# Designing a minibinder for phage protein Gp23

The target is phage protein Gp23, from Pantoea.

Target sequence: MSFGALLTDSQGVPFYIDGTRPLTLVNKVVYSVPSPGGLRSIDLYPNDGVMRFVFIQDNAGTTSNYCSWLQMDSNTWRLYMNYQTGTSVTVFIFGYANQPVPAWGVAIWDAQNNCILTNESKVLRDVTSLGDQSSDTNSGFRYTGTLAGSWAVAPFWSGLFTGVDNSTGQARPVSATFYLAAHFNGSQTFLRSGIGQGSVDGNVSNPSYSNSRCLLTCINVDKY

Starting binder: MKIVRVENFNKDGKDEIKMTLEPLAGGKFRVRLEYPASDKEAEDQVLDDILELLDYLQEKFNGN

Predicted complex (target, then binder):
């Protein structure tokens, strides 16, 4: 028994038929934030050891500091978010799944009788990496960029803020986390980080910012 | 060697397209396409990877 090393083409999609199935869209979740807005979570999929790849887009605004991120417990992966009421967030979840047989077209089966590809399959493709890990200003939570069209980003952790909060009259250590976000306005997608949980305002002394220098891994989602 | 089975499906008994797929070394595919219910010439070509195969399938079977 062997697992092939996961090899990607120049577009970053790991894939080949000889024992590796294409990754396909297994779920698309569209969530409109109800009243009241603010911190909340929704369940996305079980914590069952099955590999999934997630990309997220919202309409929170071009320069928004709002974002969403993934967290799990022993049973469930959840989408956490901090948006205002009326914000729409879309989650694209890719994985390995037997493909439904189309009413017309072509279905392709592997040796184990799994339907692995059809003319109707929605395959993860053209994964794009933006930014420069050697550049503090062009990576991680400091990255900003704009793409024409509709894009979603892998919601990676992108940075950490720490400091001492004095707003209550007592010194308390505080932190805030940054996550990548894709803000779609109907024609363009603005890539940047938001602040997940925590705050960087108030009476904060000894501020320190750590940049993860992650690349922005994103996909065009017009096809999904 | 893995066995790949390809099935063609007609919608409501409309014209059939028959596709033959042969996996090749290097992740490539040889595709043959026949149109038994029309005058279209058969096609035979090599595609470089599965994404080209997907694009080919979508072009030939989705009509868009």
């Amino acid at each position: 028994m062997s697992f092939g090393a996961l090899l990607t083409d120049s577009q970053g999609v790991p894939f080949y038929i000889d024992g590796t199935r294409p990754l396909t869209l297994v779920n698309k979740v569209v969530y409109s934030v109800p009243s009241p807005g603010g911190l909340r979570s929704i369940d996305l999929y079980p914590n069952d050891g099955v590999m999934r790849f997630v990309f997220i887009q919202d309409n929170a605004g071009t320069t928004s500091n709002y974002c969403s991120w993934l967290q799990m417990d022993s049973n469930t992966w959840r989408l956490y978010m901090n948006y205002q009421t009326g914000t729409s967030v879309t989650v694209f979840i890719f994985g390995y799944a037997n493909q439904p047989v189309p009413a017309w077209g072509v279905a392709i089966w592997d040796a184990q009788n799994n339907c692995i590809l059809t003319n109707e399959s929605k395959v993860l493709r053209d994964v794009t990496s933006l930014g420069d890990q050697s550049s503090d200003t062009n990576s991680g939570f400091r990255y900003t960029g704009t793409l024409a069209g509709s894009w979603a980003v892998a919601p990676f952790w992108s940075g950490l803020f720490t400091g001492v909060d004095n707003s209550t009259g007592q010194a308390r250590p505080v932190s805030a986390t940054f996550y990548l976000a894709a803000h779609f306005n109907g024609s363009q997608t603005f890539l940047r980080s938001g602040i997940g949980q925590g705050s960087v305002d108030g009476n904060v002394s000894n501020p320190s910012y750590s940049n993860s220098r992650c690349l922005l891994t994103c996909i065009n989602v017009d096809k999904y | 060697m893995k066995i790949v089975r390809v099935e063609n499906f007609n919608k409501d008994g409309k014209d059939e397209i028959k596709m033959t797929l042969e996996p090749l070394a290097g992740g490539k595919f040889r595709v043959r396409l026949e149109y038994p219910a029309s005058d279209k010439e058969a096609e035979d070509q090599v595609l470089d990877d599965i994404l080209e195969l997907l694009d080919y399938l979508q072009e030939k079977f989705n009509g868009n």

Every structure here came from a computed model of binder and target together, so each binding outcome is a prediction rather than a measurement.

## The first strand and nearby loops

We began with D to S at binder position 15, which was predicted to be neutral. D15, in a loop, had only grazed the target's W104, and serine found no lasting contact. The binder shifted and its M1 met the target's I116, but the starting design remained the baseline.

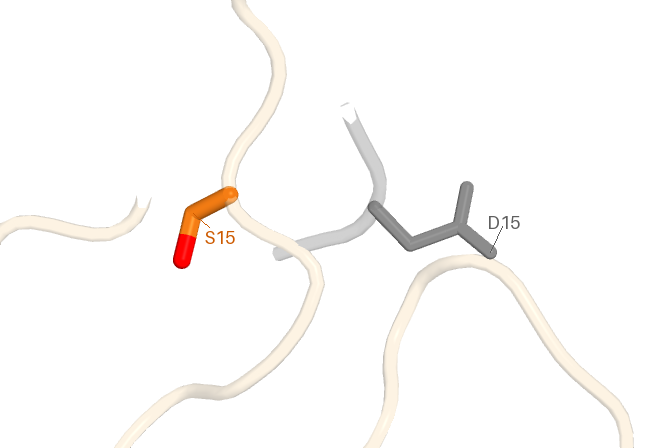
D to S at position 15, with the old binder overlaid on the new pose, the old side chain gray and the new one orange; no target residue, otherwise blue, is near enough to draw. Each close-up shows one of several predicted models, with close polar atoms joined by dashes; the text counts only contacts that most of the models share.

Next came R to Y at position 5, and it was expected to hurt. On the binder's first strand, R5 had paired backbones with the target's W109, rested against it and hydrogen-bonded to N113. Tyrosine gave no reliable model of the complex, perhaps because a rigid ring could not copy arginine's long polar reach. We kept R5.

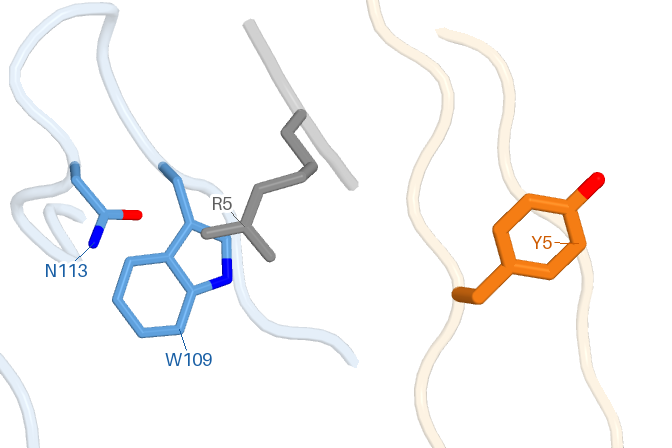
R to Y at position 5, overlaid on the earlier pose, near target W109 and N113.

K to E at position 11 was computed to make little difference. This loop residue went from brushing the target's A103 to brushing W104, probably too lightly for its charge to matter. The baseline stood.

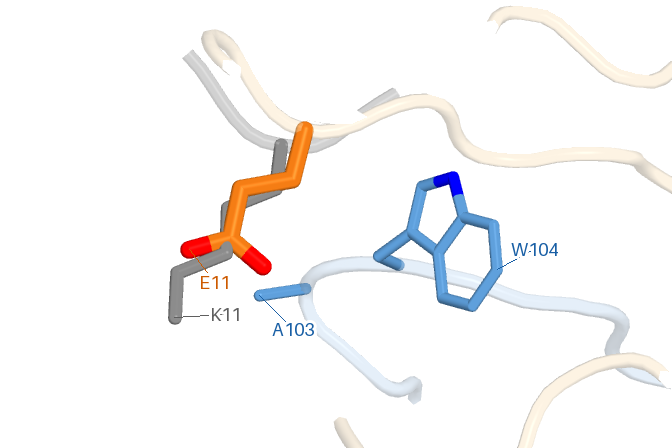
K to E at position 11, beside target A103 and W104.

The following step combined K to D at position 2, E to D at position 7 and F to Y at position 9. Together they were expected to enhance affinity. Where K2 had skimmed the target's D18 and G19, D2 lay against A111 and formed a backbone hydrogen bond with it. The shorter acid at position 7 kept its backbone bond to the target's A107 and added a hydrogen bond to W109. Y9 preserved phenylalanine's contacts with the target's V101, W104 and A107 and settled more closely on G105. A better-fastened strand may explain the gain, though no single edit could claim it. All three entered the baseline.

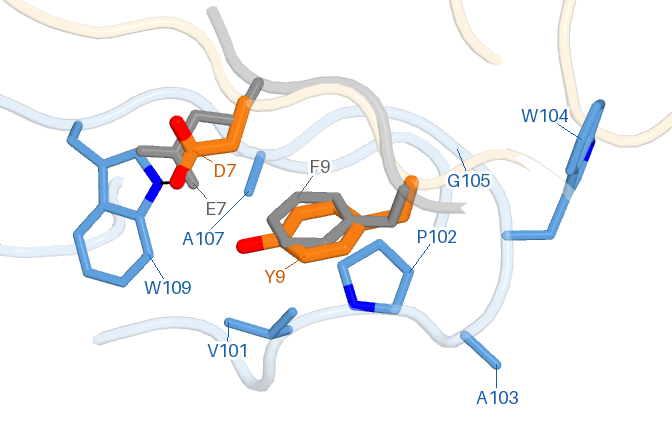
F to Y at position 9 and E to D at position 7, along target V101 to G105, A107 and W109.

## The helix

L to M at position 57 was computed to be favorable and was carried forward. From the binder's helix, leucine had touched the target's V106, L117 and N119. Methionine held those and also reached I108 and T118. Its longer, unbranched side chain presumably fitted this largely hydrophobic patch more fully.

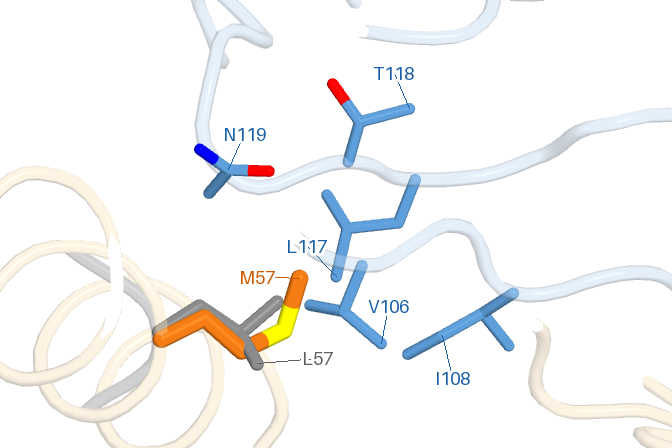
L to M at position 57, among target V106, I108, L117, T118 and N119.

We then paired P to E at position 23 with F to Y at position 61, which was predicted to be advantageous. Position 23, on the second strand, had no persistent target contact either way. Y61 covered the target's W104, G105, V106 and N119 just as F61 had, and a hydrogen bond to W104 involving the backbone disappeared. These contacts did not explain the gain. Both edits joined the baseline.

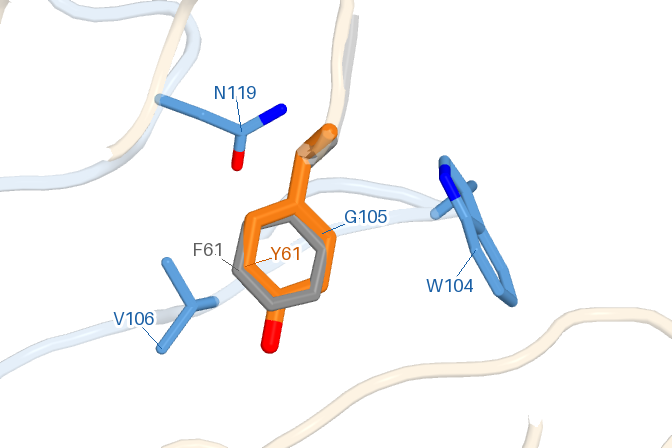
F to Y at position 61, against target W104, G105, V106 and N119.

## Across strands and helix

R to K at position 5, V to K at position 6 and Y to F at position 61 were together expected to reduce affinity sharply. Lysine preserved the charge at position 5 but none of its steady contacts. K6 leaned on the target's W109, whereas valine had only skirted V106 to I108, and F61 sat on the same residues as tyrosine. The binder moved, and its D7 lost the bonds to A107 and W109. Disrupted strand pairing seemed the likely cause, and the baseline stayed.

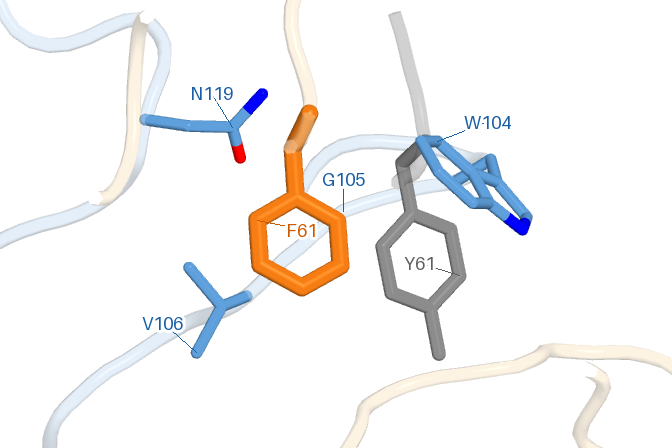
Y to F at position 61, with target W104, G105, V106 and N119.

Another step brought R to L at position 5, M to V at position 19 and D to W at position 55. It was predicted to be severely damaging and was dropped. No dependable complex emerged, so we knew only what had been replaced: R5 with its links to the target's W109 and N113, the second strand's M19 against V106, and the helix's D55 in a salt bridge with R125. Any of these changes could have contributed.

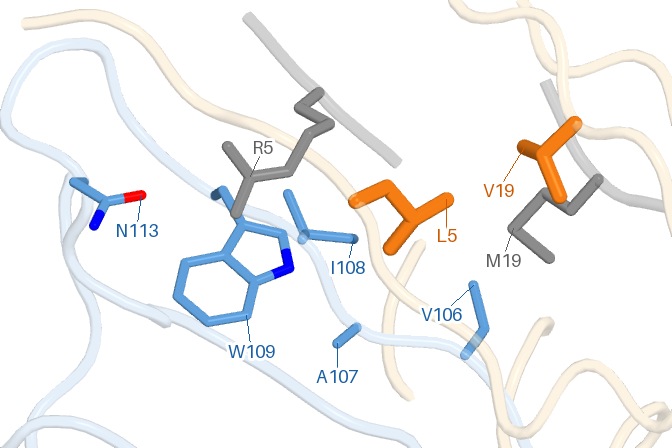
R to L at position 5 and M to V at position 19, overlaid on the earlier pose, near target V106 to W109 and N113.

For R to N at position 5, D to N at position 7 and L to I at position 54, the computed result was strongly unfavorable. Both asparagines kept their backbone pairing, but N5 neither lay against the target's W109 nor reached N113, and N7 lacked aspartate's hydrogen bond to W109. On the helix, I54 touched the target's L117 instead of V123. The binder shifted and its D2 came away from A111. Backbone pairing at positions 5 and 7 was apparently not enough, and we retained the baseline.

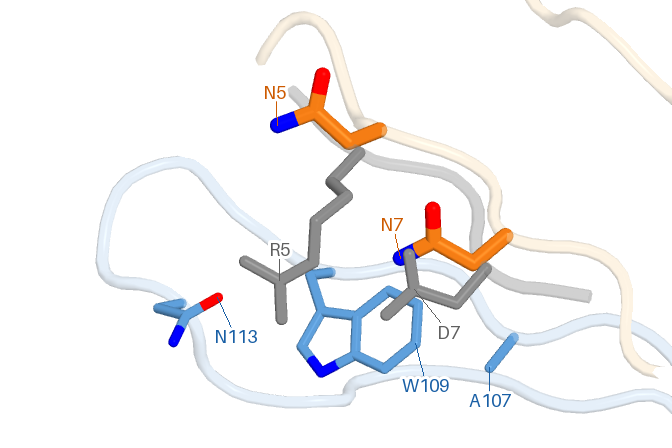
R to N at position 5 and D to N at position 7, facing target A107, W109 and N113.

D to E at position 7 with L to F at position 51 was predicted to be tolerated, leaving the baseline unchanged. E7 traded the hydrogen bond to the target's W109 for simple contact with it. On the helix, F51 kept leucine's contact with the target's R125 and added V123. The two effects may have canceled, or both may have been small.

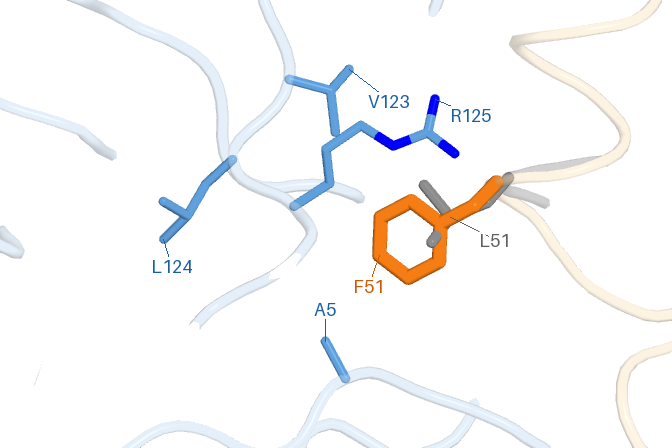
L to F at position 51, near target A5, V123, L124 and R125.

We next tried N to V at position 10, I to V at position 50 and L to F at position 53, which was expected to hurt badly. The loop's N10 had rested on the target's W104, while the helix's I50 touched P22 and L117, and L53 also met L117. The variant could not be placed reliably. Shrinking one side chain and enlarging its neighbor may have spoiled the fit around L117, although the loop edit could also have mattered. None was kept.

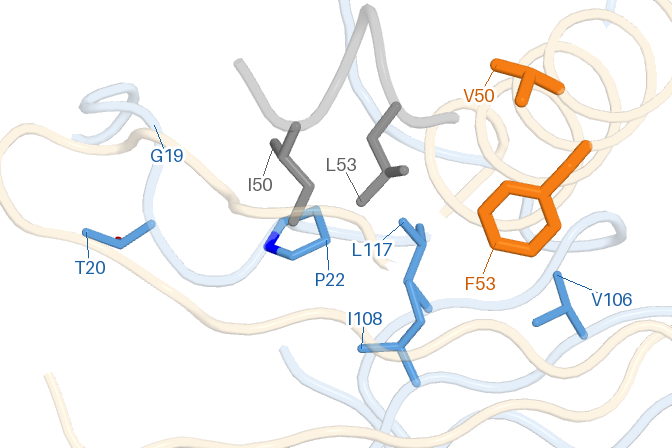
I to V at position 50 and L to F at position 53, overlaid on the earlier pose, near target P22, I108 and L117.

V to P at position 4 and L to F at position 21 were jointly computed to be highly unfavorable, and were set aside. V4 had formed a backbone hydrogen bond with the target's W109 and lain against D110 and A111. Proline, which has no amide hydrogen to donate, lost these and merely grazed I108 and W109. The binder's M1 and D2 also let go of I116 and A111. Since F21, on the second strand, still met the target's I108 as leucine had, proline was the likelier cause.

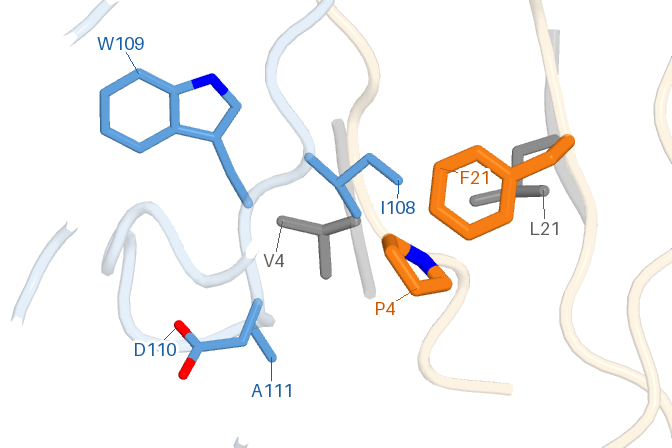
V to P at position 4 and L to F at position 21, beside target I108, W109, D110 and A111.

V to M at position 4 with Q to K at position 58 was expected to leave affinity about the same. M4 reproduced valine's contacts, including the backbone bond, suggesting that the main chain mattered most there. On the helix, K58 kept glutamine's hydrogen bond to the target's N119 backbone and added one to S121, but no longer nestled against N119. The binder's D7 also drew closer to W109. The baseline held.

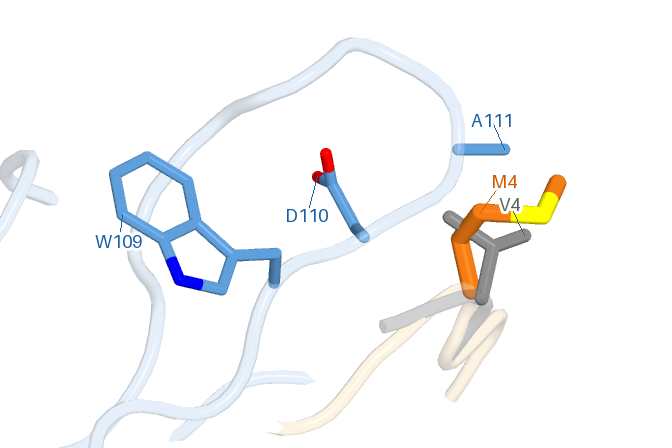
V to M at position 4, next to target W109, D110 and A111.

## The helix beside R125

D to E at position 55 was predicted to be damaging, so aspartate stayed. Both acids formed a salt bridge with the target's R125, leaving the loss unexplained by contacts. Glutamate's extra length and flexibility may have made that bridge costlier to hold.

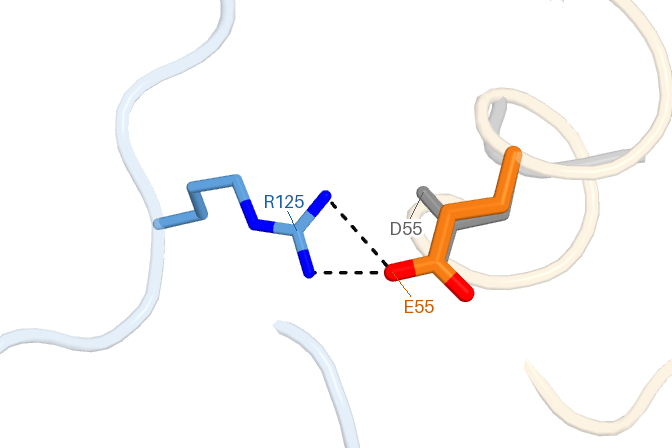
D to E at position 55, opposite target R125.

## The loop beside W104

N to T at position 8, Y to T at position 9 and N to P at position 10 were together expected to help, and became the baseline. At the end of the first strand, T8 sat against the target's V106, which asparagine had hardly reached. T9 gave up the ring's contacts with the target's V101 and P102, kept the backbone bond to G105 and touched W104. P10 only brushed W104, where N10 had rested. Elsewhere, the binder's M19 left V106 and Y61 left W104. Threonine suits strands and proline stiffens loops, so the gain may have come from a better-organized backbone, though no edit was tested alone.

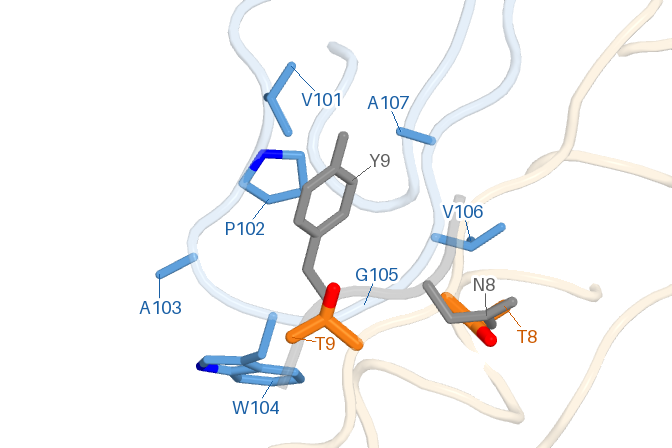
Y to T at position 9 and N to T at position 8, along target V101 to A107.

## What Gp23 wants from a binder

That design was the best overall, with a confidently modeled interface and a large predicted gain over the start. It carried D2, D7, T8, T9, P10, E23, M57 and Y61.

Final binder: MDIVRVDTTPKDGKDEIKMTLEELAGGKFRVRLEYPASDKEAEDQVLDDILELLDYMQEKYNGN

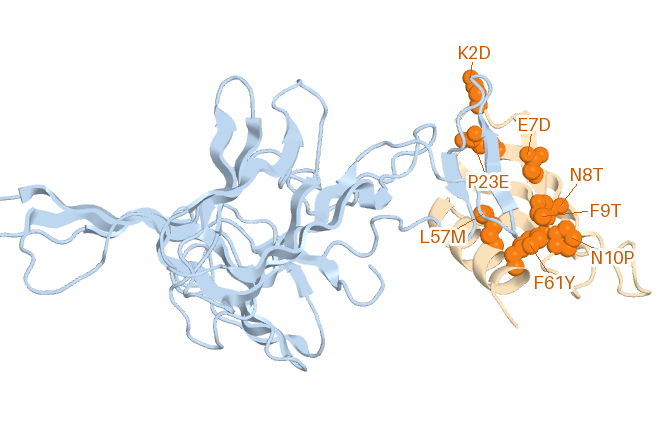
The final complex, with the target pale blue, the binder pale orange and the side chains that differ from the start as orange spheres.

The predictions favored a binder strand paired with the target's G105 to A111, through backbone bonds at binder positions 2, 4, 5, 7 and 9. Position 5 called for arginine, reaching W109 and N113. Position 7 accepted either acid, position 4 valine or methionine, and position 9 did not require a ring.

On the helix, they favored methionine at position 57, spanning the target's V106, I108 and L117, and aspartate at position 55, facing R125. The best design also kept aliphatic side chains at positions 50, 53 and 54 against L117 and V123, an aromatic ring at 61 over V106, and polar residues at 58 and 62 bonding to N119.

The predictions argued against replacing R5 or lengthening D55 to glutamate. Less certainly, because these edits came in combinations, they also discouraged proline at position 4 and reshaping the side chains around the target's L117 at positions 50 and 53.